Substitutions in an antibody Fv against an anti-anti-sigma factor

The target is an anti-anti-sigma factor from Bacillaceae.

Target sequence: MGLFKILYLKEDITLKNAHELKRKITRLVNGNSTYIILNMEKVGYINGLGLEIIIQSSIIARKKNKEIVITNIGSSLRESFHTTKLSTFIKWFDSDREAIAYCQQNNS

Starting Fv, with heavy (HC) and light (LC) chains each numbered sequentially: VH: QVQLQQPGAELVKPGASVKLSCKASGYRFTQYDINWVKQRPGQGLEWIGNIITYSGKANYNERFKSKATLTVDTSSSTAYMQLSSLTSDDSAVYYCARDEDYGKGMAYWGQGTLVTVSA VL: EIVMTQAAPSVPVTPGESVSISCRSSKSIKPLYGFTLLYWFLQRPGQSPQLLIYRASNRASGVPDRFSGSGSGTAFTLRISRVEAEDVGVYYCLQDGTSPYTFGAGTKLELK

Here is the predicted structure of the unmutated complex.
């Protein structure tokens, strides 16, 4: 049983790959890690379906006593996430290091 | 038990500034955002703004952008609101309230600080 | 800015009656991530606001099931069945799906 797992999102999230994103996240939520870190360094754009997948997966994770967090959001996406109230639904951090520290402090 | 502790009252002079505190206990301070809400005597509620406690980034109602400054001190689990250039229109009760996850809203409120601006 | 309108400033009620309080928005309250971010609060005399309903129709923890919320789009209703004396106070709706967050002006529930 590991404390965390990092999923590196390698491209923008569009209708073409949103279901693949859901599949990857679902696999991690059903796996052995308590925390799932979504690294978004290479993501410049995410559509509404991608956002809903991340939020709904976070709700499912919480029901299993797990948590999804986000890291490395670029400046343009960060502003979008703030104005859409994403921070109300998912914690985000500037770096994986900060997210890992959060996971270690909240492990109980 | 989640608590947000606010001072009961502040008496201040016109033109001065005041810094209101909201001390959180019973939970991890950086997990939840803090809202600030104004209520004039006998009047309704106005949202002033909120602050993301883990980053210190604030969002303001435009009507309060030149009046209020929101900050946090995570080492003391305390949110602050500074009100500047006080006038009689600023005499009100000011609440802090914790924003809940998943769109559950403001479930925990401080008791409010009554700010009275008088000469 | 979304204006929230509570048309009735006060509603007189006798304990045991059922009452409905209306809230209308100047623009549709569109779901955000599948959630309609519309809330109801009760402020009893001398107290802080208490959250009653979140996401239009969900009761907050510890809120009796005589309180129920409904509505979508621009029209929302809080229903209180079998009103009790402790239910007196001012009821506010709030939307927080669009910045700035905006409250209705309030509806005061008064005993006859």
């Amino acid at each position: 049983m590991g404390l965390f797992k990092i999923l590196y999102l390698k491209e923008d999230i569009t209708l073409k790959n949103a279901h693949e994103l859901k599949r990857k996240i679902t696999r991690l939520v059903n796996g052995n890690s308590t925390y799932i870190i979504l690294n978004m360094e290479k993501v410049g754009y995410i559509n509404g379906l991608g956002l809903e997948i991340i939020i709904q997966s976070s709700i499912i994770a919480r029901k299993k006593n797990k948590e999804i967090v986000i890291t490395n959001i670029g400046s343009s996406l960060r502003e979008s996430f703030h104005t859409t109230k994403l921070s109300t639904f998912i914690k985000w951090f500037d770096s994986d290091r900060e997210a890992i520290a959060y996971c270690q402090q909240n492990n109980s | 038990q989640v608590q947000l502790q606010q001072p009961g009252a502040e008496l201040v002079k016109p033109g001065a500034s005041v810094k209101l505190s909201c001390k959180a206990s019973g939970y991890r301070f950086t997990q939840y955002d803090i809202n600030w809400v104004k209520q004039r005597p006998g009047q309704g509620l106005e949202w002033i703004g909120n602050i993301i406690t883990y980053s210190g980034k604030a969002n303001y109602n435009e009507r309060f952008k030149s009046k209020a400054t929101l900050t946090v001190d995570t080492s003391s689990s305390t949110a602050y609101m500074q009100l500047s250039s006080l006038t009689s229109d600023d005499s009100a009760v000011y609440y802090c309230a914790r924003d809940e996850d998943y769109g559950k809203g403001m479930a925990y409120w401080g008791q409010g600080t009554l700010v009275t601006v008088s000469a | 800015e979304i204006v929230m309108t509570q048309a009735a400033p006060s509603v007189p009620v006798t304990p045991g009656e059922s009452v409905s309080i209306s809230c209308r928005s100047s623009k549709s309250i569109k779901p955000l991530y599948g959630f309609t971010l519309l809330y109801w609060f009760l402020q009893r005399p001398g107290q802080s606001p208490q959250l009653l309903i979140y996401r239009a129709s969900n009761r907050a923890s510890g809120v009796p099931d005589r309180f129920s919320g409904s509505g979508s789009g621009t029209a929302f209703t809080l229903r209180i069945s079998r009103v009790e004396a402790e239910d007196v106070g001012v009821y506010y709706c709030l939307q927080d799906g669009t910045s700035p967050y905006t409250f209705g002006a309030g509806t005061k529930l008064e005993l006859k």

All structures and binding effects described here are computed, and none has been measured.

1. What happens when CDR-L1 takes LC Gly34Ala and LC Phe35Ile? The variant is predicted to bind more weakly than the starting design, which remains the incumbent. LC Phe35 originally rests against target Ile59 and Phe89, while LC Gly34 grazes target Glu52. The variant has no reliable pose, but a smaller, branched side chain may cover that hydrophobic patch less well than a ring.

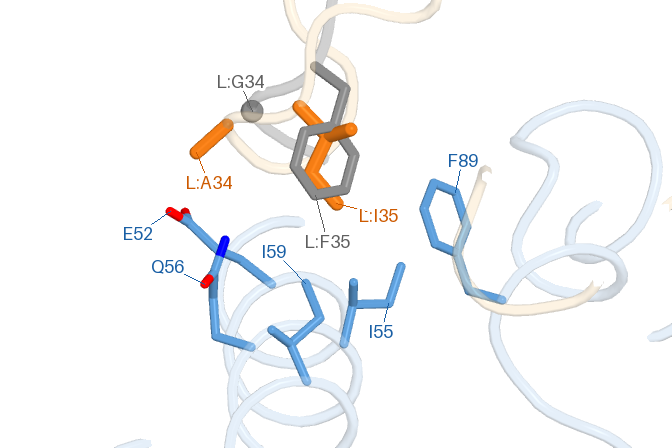
LC Phe35Ile and LC Gly34Ala near target Glu52, Ile59 and Phe89, with old side chains gray, new ones orange and target residues blue. Throughout, dashed lines are the polar contacts of just the one model drawn; the text goes by what most predictions agree on, which may be fewer bonds.

2. How does the design respond to HC Tyr32Ser in CDR-H1 together with LC Gly34Tyr? Predicted affinity decreases. The original residues only brush the target, at Lys91 and Glu52 respectively, and the variant's placement is uncertain, so contacts explain little. Both replacements of LC Gly34 accompany losses, which may mean the loop needs glycine's compactness or backbone freedom.

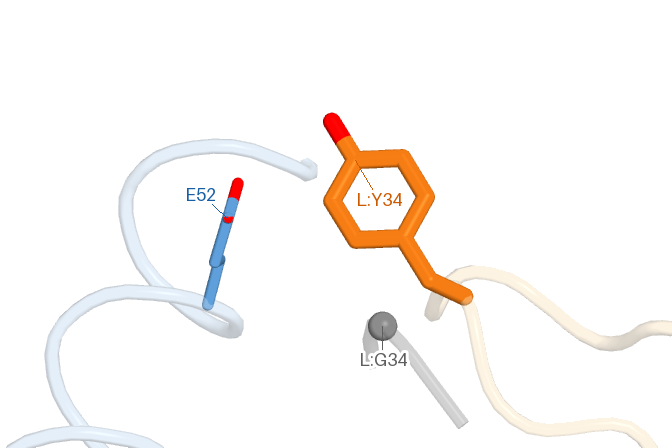
LC Gly34Tyr beside target Glu52.

3. What about HC Ile52Ser in CDR-H2, HC Tyr102Leu in CDR-H3 and LC Tyr33Val? The modelled interaction gets much weaker. In the incumbent, HC Ile52 touches target Ser87, and HC Tyr102 lies against target Ile59, Arg62 and Phe89. LC Tyr33 nestles among target Leu51, Ile55, Leu86 and Phe89 and hydrogen-bonds to Thr84. No dependable pose emerges, plausibly because smaller aliphatic side chains offer neither tyrosine's broad surface nor its hydroxyl.

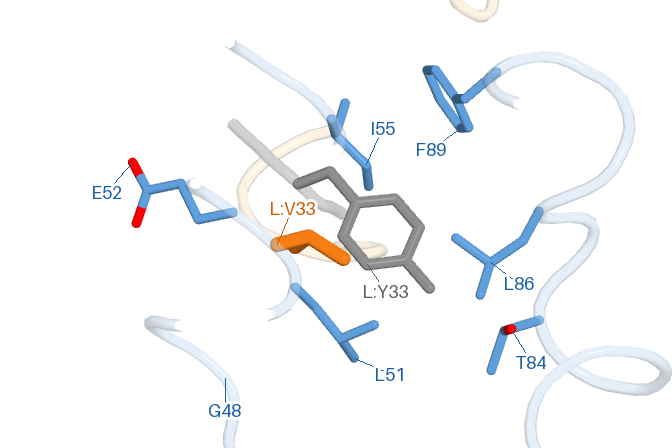
LC Tyr33Val amid target Leu51, Ile55, Thr84, Leu86 and Phe89.

4. Where do HC Asn59Leu, HC Asp101Glu and LC Phe35Tyr lead? This variant is predicted to bind much more tightly and becomes the incumbent. HC Leu59, in CDR-H2, trades a hydrogen bond to target His82 for contact spanning His82 and Thr83. HC Glu101 keeps the salt bridge to target Arg62 and adds one to Lys91, while LC Tyr35 retains target Phe89 but leaves Ile59. HC Lys57 also pairs with target Asp94. Better charge pairing and leucine's nonpolar surface may both help, though their shares cannot be separated.

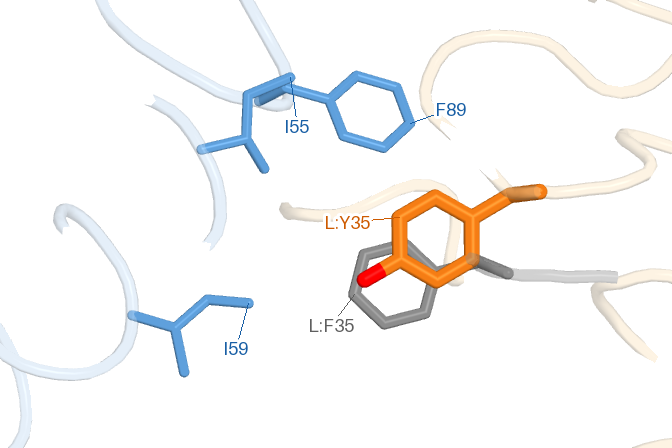
LC Phe35Tyr with target Ile55, Ile59 and Phe89.

5. What follows from HC Lys57Arg and HC Ala58Trp in CDR-H2, plus LC Leu32Thr? Predicted affinity decreases sharply. HC Lys57 touches target Trp92 and bridges to Asp94, but also sits near the positive Arg78. HC Ala58 skims target His82, and LC Leu32 meets target Thr84. Tryptophan's bulk or the loss of leucine's surface could be responsible, but with no trustworthy pose these remain guesses.

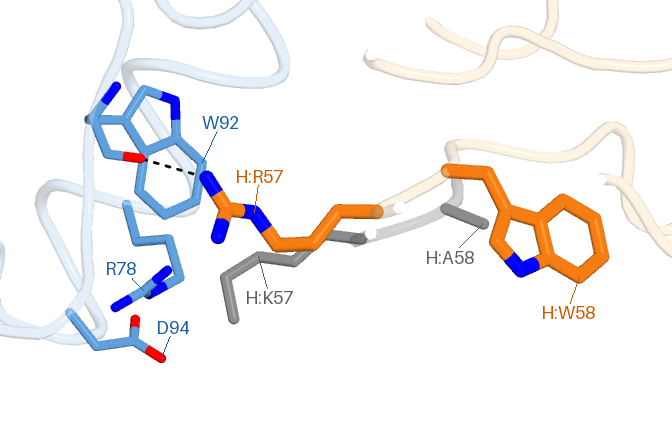
HC Lys57Arg and HC Ala58Trp near target Arg78, Trp92 and Asp94.

6. How do HC Arg28Pro and HC Thr30Ser in CDR-H1 fare alongside LC Tyr35Met? They are predicted to diminish binding greatly. In the incumbent, HC Arg28 hydrogen-bonds to target Asn106, HC Thr30 is marginal to target Lys91, and LC Tyr35 leans on target Phe89. The variant cannot be placed with confidence. Proline cannot donate arginine's hydrogen bond, and methionine, like isoleucine before it, may be a poor stand-in for a ring at LC position 35.

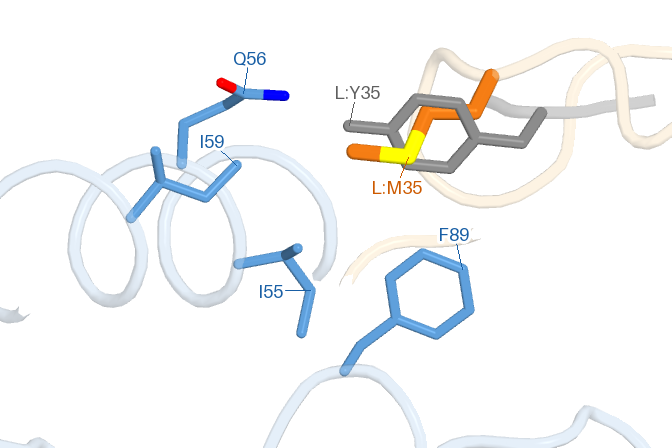
LC Tyr35Met facing target Ile55, Gln56, Ile59 and Phe89.

7. What is the effect of HC Thr30Asn, LC Tyr33Arg and, in CDR-L3, LC Gly97Tyr? The design is predicted to bind far more weakly. HC Thr30 and LC Gly97 make only glancing contacts, the latter with target Thr83 and Thr84, whereas LC Tyr33 occupies the hydrophobic patch around target Leu51 and Ile55. Putting a charge there is the likeliest cost, although the new binding geometry is unresolved.

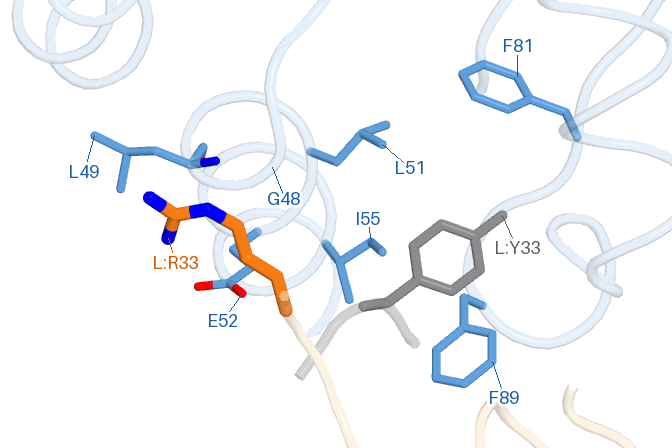
LC Tyr33Arg, superposed on the earlier pose, with target Leu51, Glu52, Ile55 and Phe89.

8. What do HC Tyr54Arg in CDR-H2 and LC Leu32Tyr bring? Again the modelled interaction gets much weaker, and no convincing pose appears. HC Tyr54 lies along target Lys91 and Phe93 and hydrogen-bonds to the backbone of Trp92. Arginine would bring a positive charge toward that lysine, while a tyrosine at LC position 32 might crowd target Thr84.

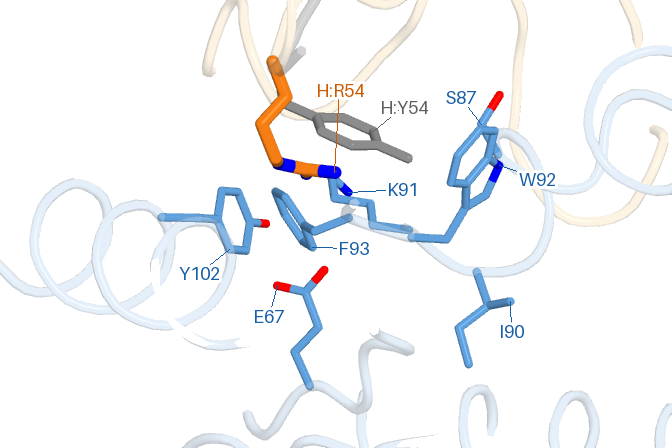
HC Tyr54Arg, superposed on the earlier pose, near target Lys91, Trp92 and Phe93.

9. Suppose HC Tyr54Phe joins HC Glu100Arg and HC Glu101Arg in CDR-H3: what then? Predicted affinity decreases. HC Phe54 touches target Trp92 and Phe93 but loses the hydrogen bond, and HC Arg100 gives up a faint contact with target Thr88. HC Arg101 finds a salt bridge to target Glu67, yet now faces like charges on its former partners, Arg62 and Lys91. That repulsion probably outweighs the new pairing.

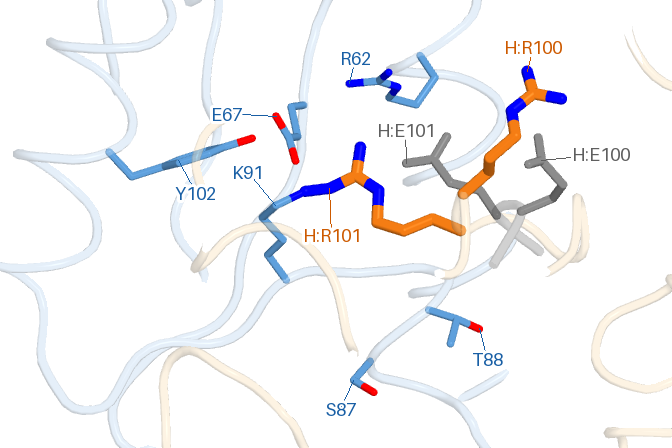
HC Glu101Arg and HC Glu100Arg with target Arg62, Glu67, Thr88 and Lys91.

10. How does the pairing of HC Tyr54Trp with HC Tyr102Gly turn out? It is predicted to diminish binding substantially. HC Trp54 reaches target Phe93, Gln105 and the target's own Tyr102, but no longer bonds to Trp92. HC Gly102 keeps the backbone hydrogen bond with target Thr88, while shedding tyrosine's contacts with Ile55, Ile59 and Phe89 and its bond to Ser58. Backbone pairing alone seems insufficient here.

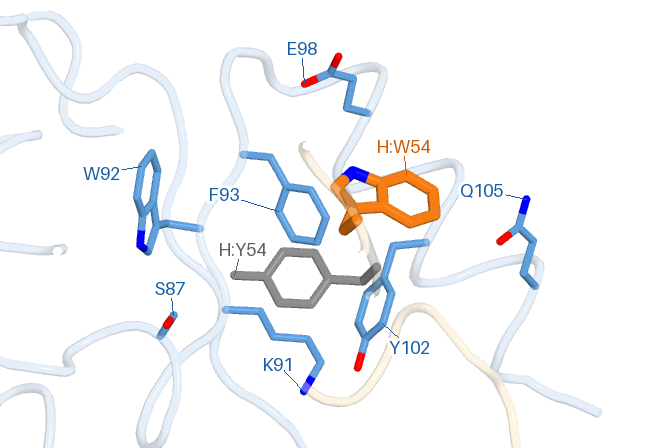
HC Tyr54Trp near target Lys91, Trp92, Phe93, Tyr102 and Gln105.

11. What comes of HC Tyr54Phe, HC Tyr102Asp and, in CDR-L3, LC Tyr101Asn? The variant is predicted to bind much more weakly. HC Asp102 gains a salt bridge to target Arg62, and LC Asn101 turns a slight touch of target Lys85 into a hydrogen bond. However, HC Phe54 again lacks the hydroxyl, and position 102 abandons target Ile55, Ile59 and Phe89. The new polar links apparently cannot repay that lost hydrophobic contact.

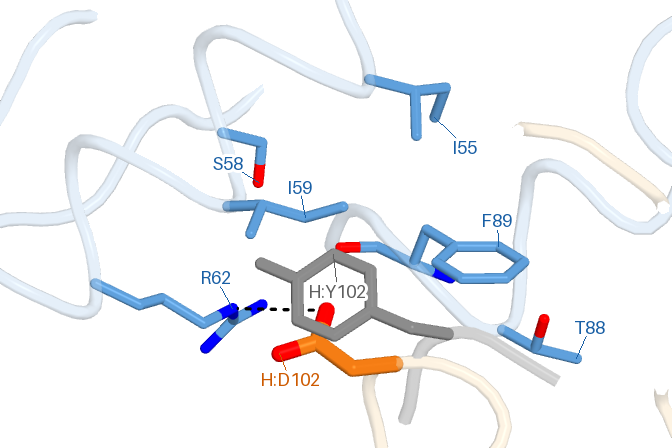
HC Tyr102Asp among target Ile55, Ile59, Arg62, Thr88 and Phe89.

12. What happens with HC Asp99Pro and HC Glu101Asp in CDR-H3, plus LC Tyr35Phe? The modelled interaction gets stronger, and this design takes over as incumbent. The pose shifts. HC Pro99 stays against target Thr88 but forfeits a salt bridge to Lys85. HC Asp101 holds target Lys91, releases Arg62 and approaches the like-charged Glu67. LC Phe35 now covers target Gln56 and Ile59 as well as Phe89, while HC Arg28 and HC Gln31 bond to the backbone of target Trp92. Since two substitutions restore starting residues, a loop stiffened by proline is a tempting explanation, but it is not tested alone.

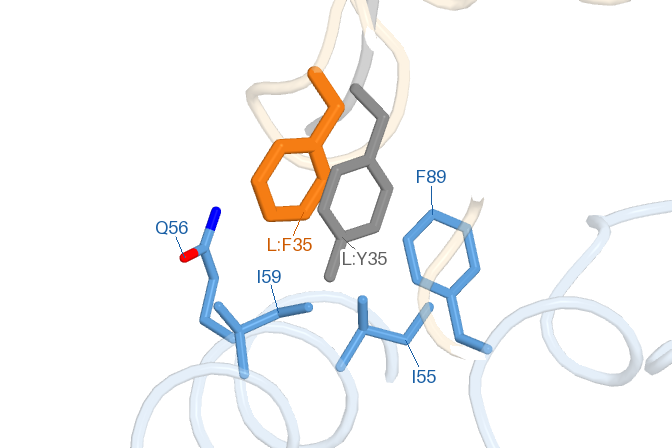
LC Tyr35Phe with target Ile55, Gln56, Ile59 and Phe89, the earlier binder superposed on the new pose.

13. And HC Ser55Asn in CDR-H2 with LC Asp96Tyr in CDR-L3? Predicted affinity increases, so both are carried forward in the new incumbent. HC Asn55 just reaches target Glu79, where serine had no stable contact. LC Tyr96 preserves the backbone hydrogen bond to target Lys85 and replaces the salt bridge with close packing. Lysine's long hydrocarbon stem can suit an aromatic neighbor, which may explain part of the gain. HC Tyr54 meanwhile moves from target Trp92 to Glu79.

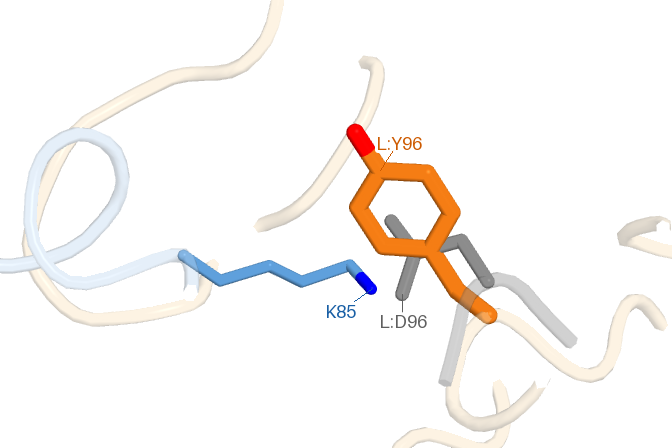
LC Asp96Tyr beside target Lys85.

14. What results from HC Arg28Val, HC Tyr102Trp and LC Phe35Tyr? The modelled interaction gets far weaker. HC Val28 loses arginine's hold on target Trp92 and its salt bridge to Asp94. HC Trp102 contacts target Arg62, Glu67 and Phe89, but leaves Ile59 and loses the backbone bond with Phe89. LC Tyr35 drops target Gln56. Because that tyrosine also features in the large predicted gain of trial 4, the heavy-chain substitutions are the stronger suspects.

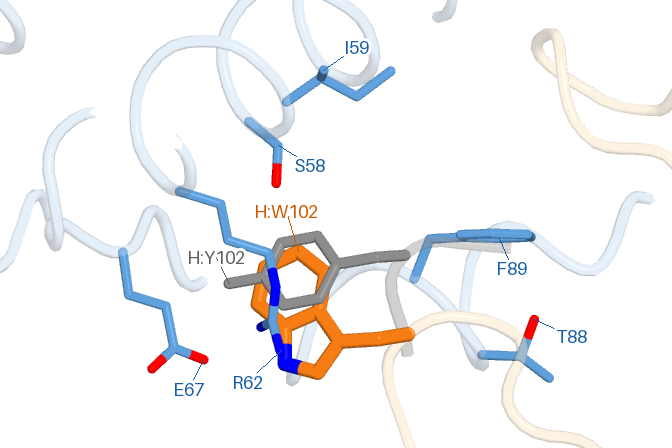
HC Tyr102Trp with target Ile59, Arg62, Glu67, Thr88 and Phe89.

15. How do HC Tyr102Gln, LC Tyr33Glu and LC Gly97Ile perform? Predicted affinity decreases steeply. HC Gln102 keeps tyrosine's partners, and LC Ile97, like glycine, only skirts target Lys85. LC Glu33, however, loses target Phe89 and the hydrogen bonds to Thr84 and Gln56, and sets a negative charge beside Glu52. This mismatch is the most evident cost, consistent with the losses accompanying valine and arginine there.

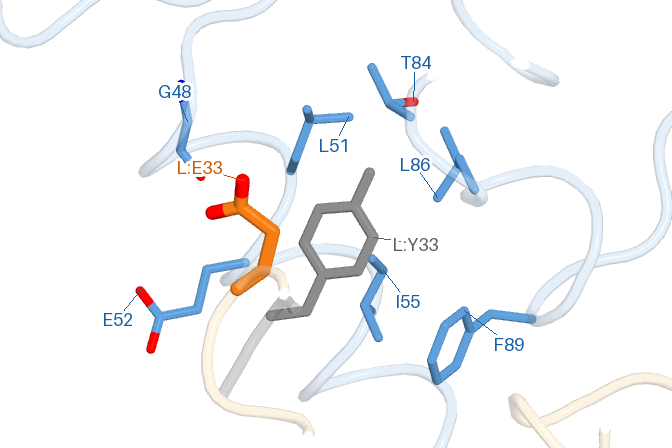
LC Tyr33Glu near target Leu51, Glu52, Ile55, Thr84 and Phe89.

The best design overall comes from trial 13. It differs from the start by HC Ser55Asn, HC Asn59Leu, HC Asp99Pro and LC Asp96Tyr, has a confidently modelled interface, and is predicted to bind much more tightly.

Final Fv: VH: QVQLQQPGAELVKPGASVKLSCKASGYRFTQYDINWVKQRPGQGLEWIGNIITYNGKALYNERFKSKATLTVDTSSSTAYMQLSSLTSDDSAVYYCARPEDYGKGMAYWGQGTLVTVSA VL: EIVMTQAAPSVPVTPGESVSISCRSSKSIKPLYGFTLLYWFLQRPGQSPQLLIYRASNRASGVPDRFSGSGSGTAFTLRISRVEAEDVGVYYCLQYGTSPYTFGAGTKLELK

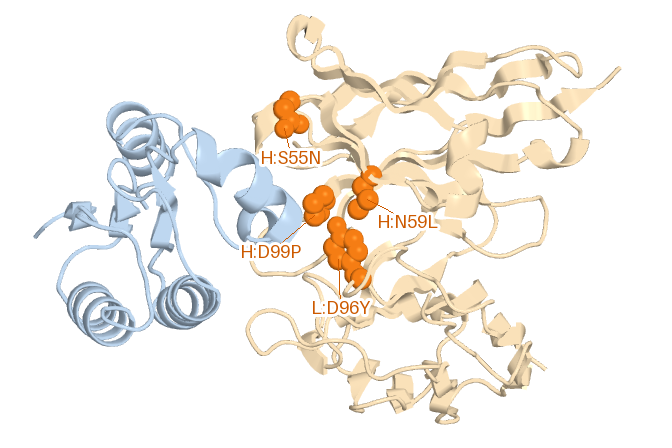
The final complex, with the target pale blue, the binder pale orange and side chains that differ from the start as orange spheres.

What does this target want from a binder? The predictions favor aromatic cover for its hydrophobic face: LC Tyr33 against target Leu51, Ile55 and Phe89, with hydrogen bonds to Thr84; LC Phe35 over target Ile59 and Phe89; and HC Tyr102 against target Ile59 and Arg62, its backbone paired with Thr88 and Phe89. Around that core they favor HC Tyr54 along target Arg78, Glu79 and His82, HC Arg28 at target Trp92 and Asp94, an acid at HC position 101 for target Lys91, and tyrosines at LC positions 96 and 101 beside target Lys85. HC Pro99 and HC Leu59 accompany predicted gains, though neither is isolated.

With the caveat that every trial combines substitutions, the predictions argue against charge at LC position 33, a positive residue at HC position 101, a nonaromatic one at LC position 35, enlarging LC Gly34 or LC Gly97, and replacing HC Tyr54 or HC Tyr102, even with another ring.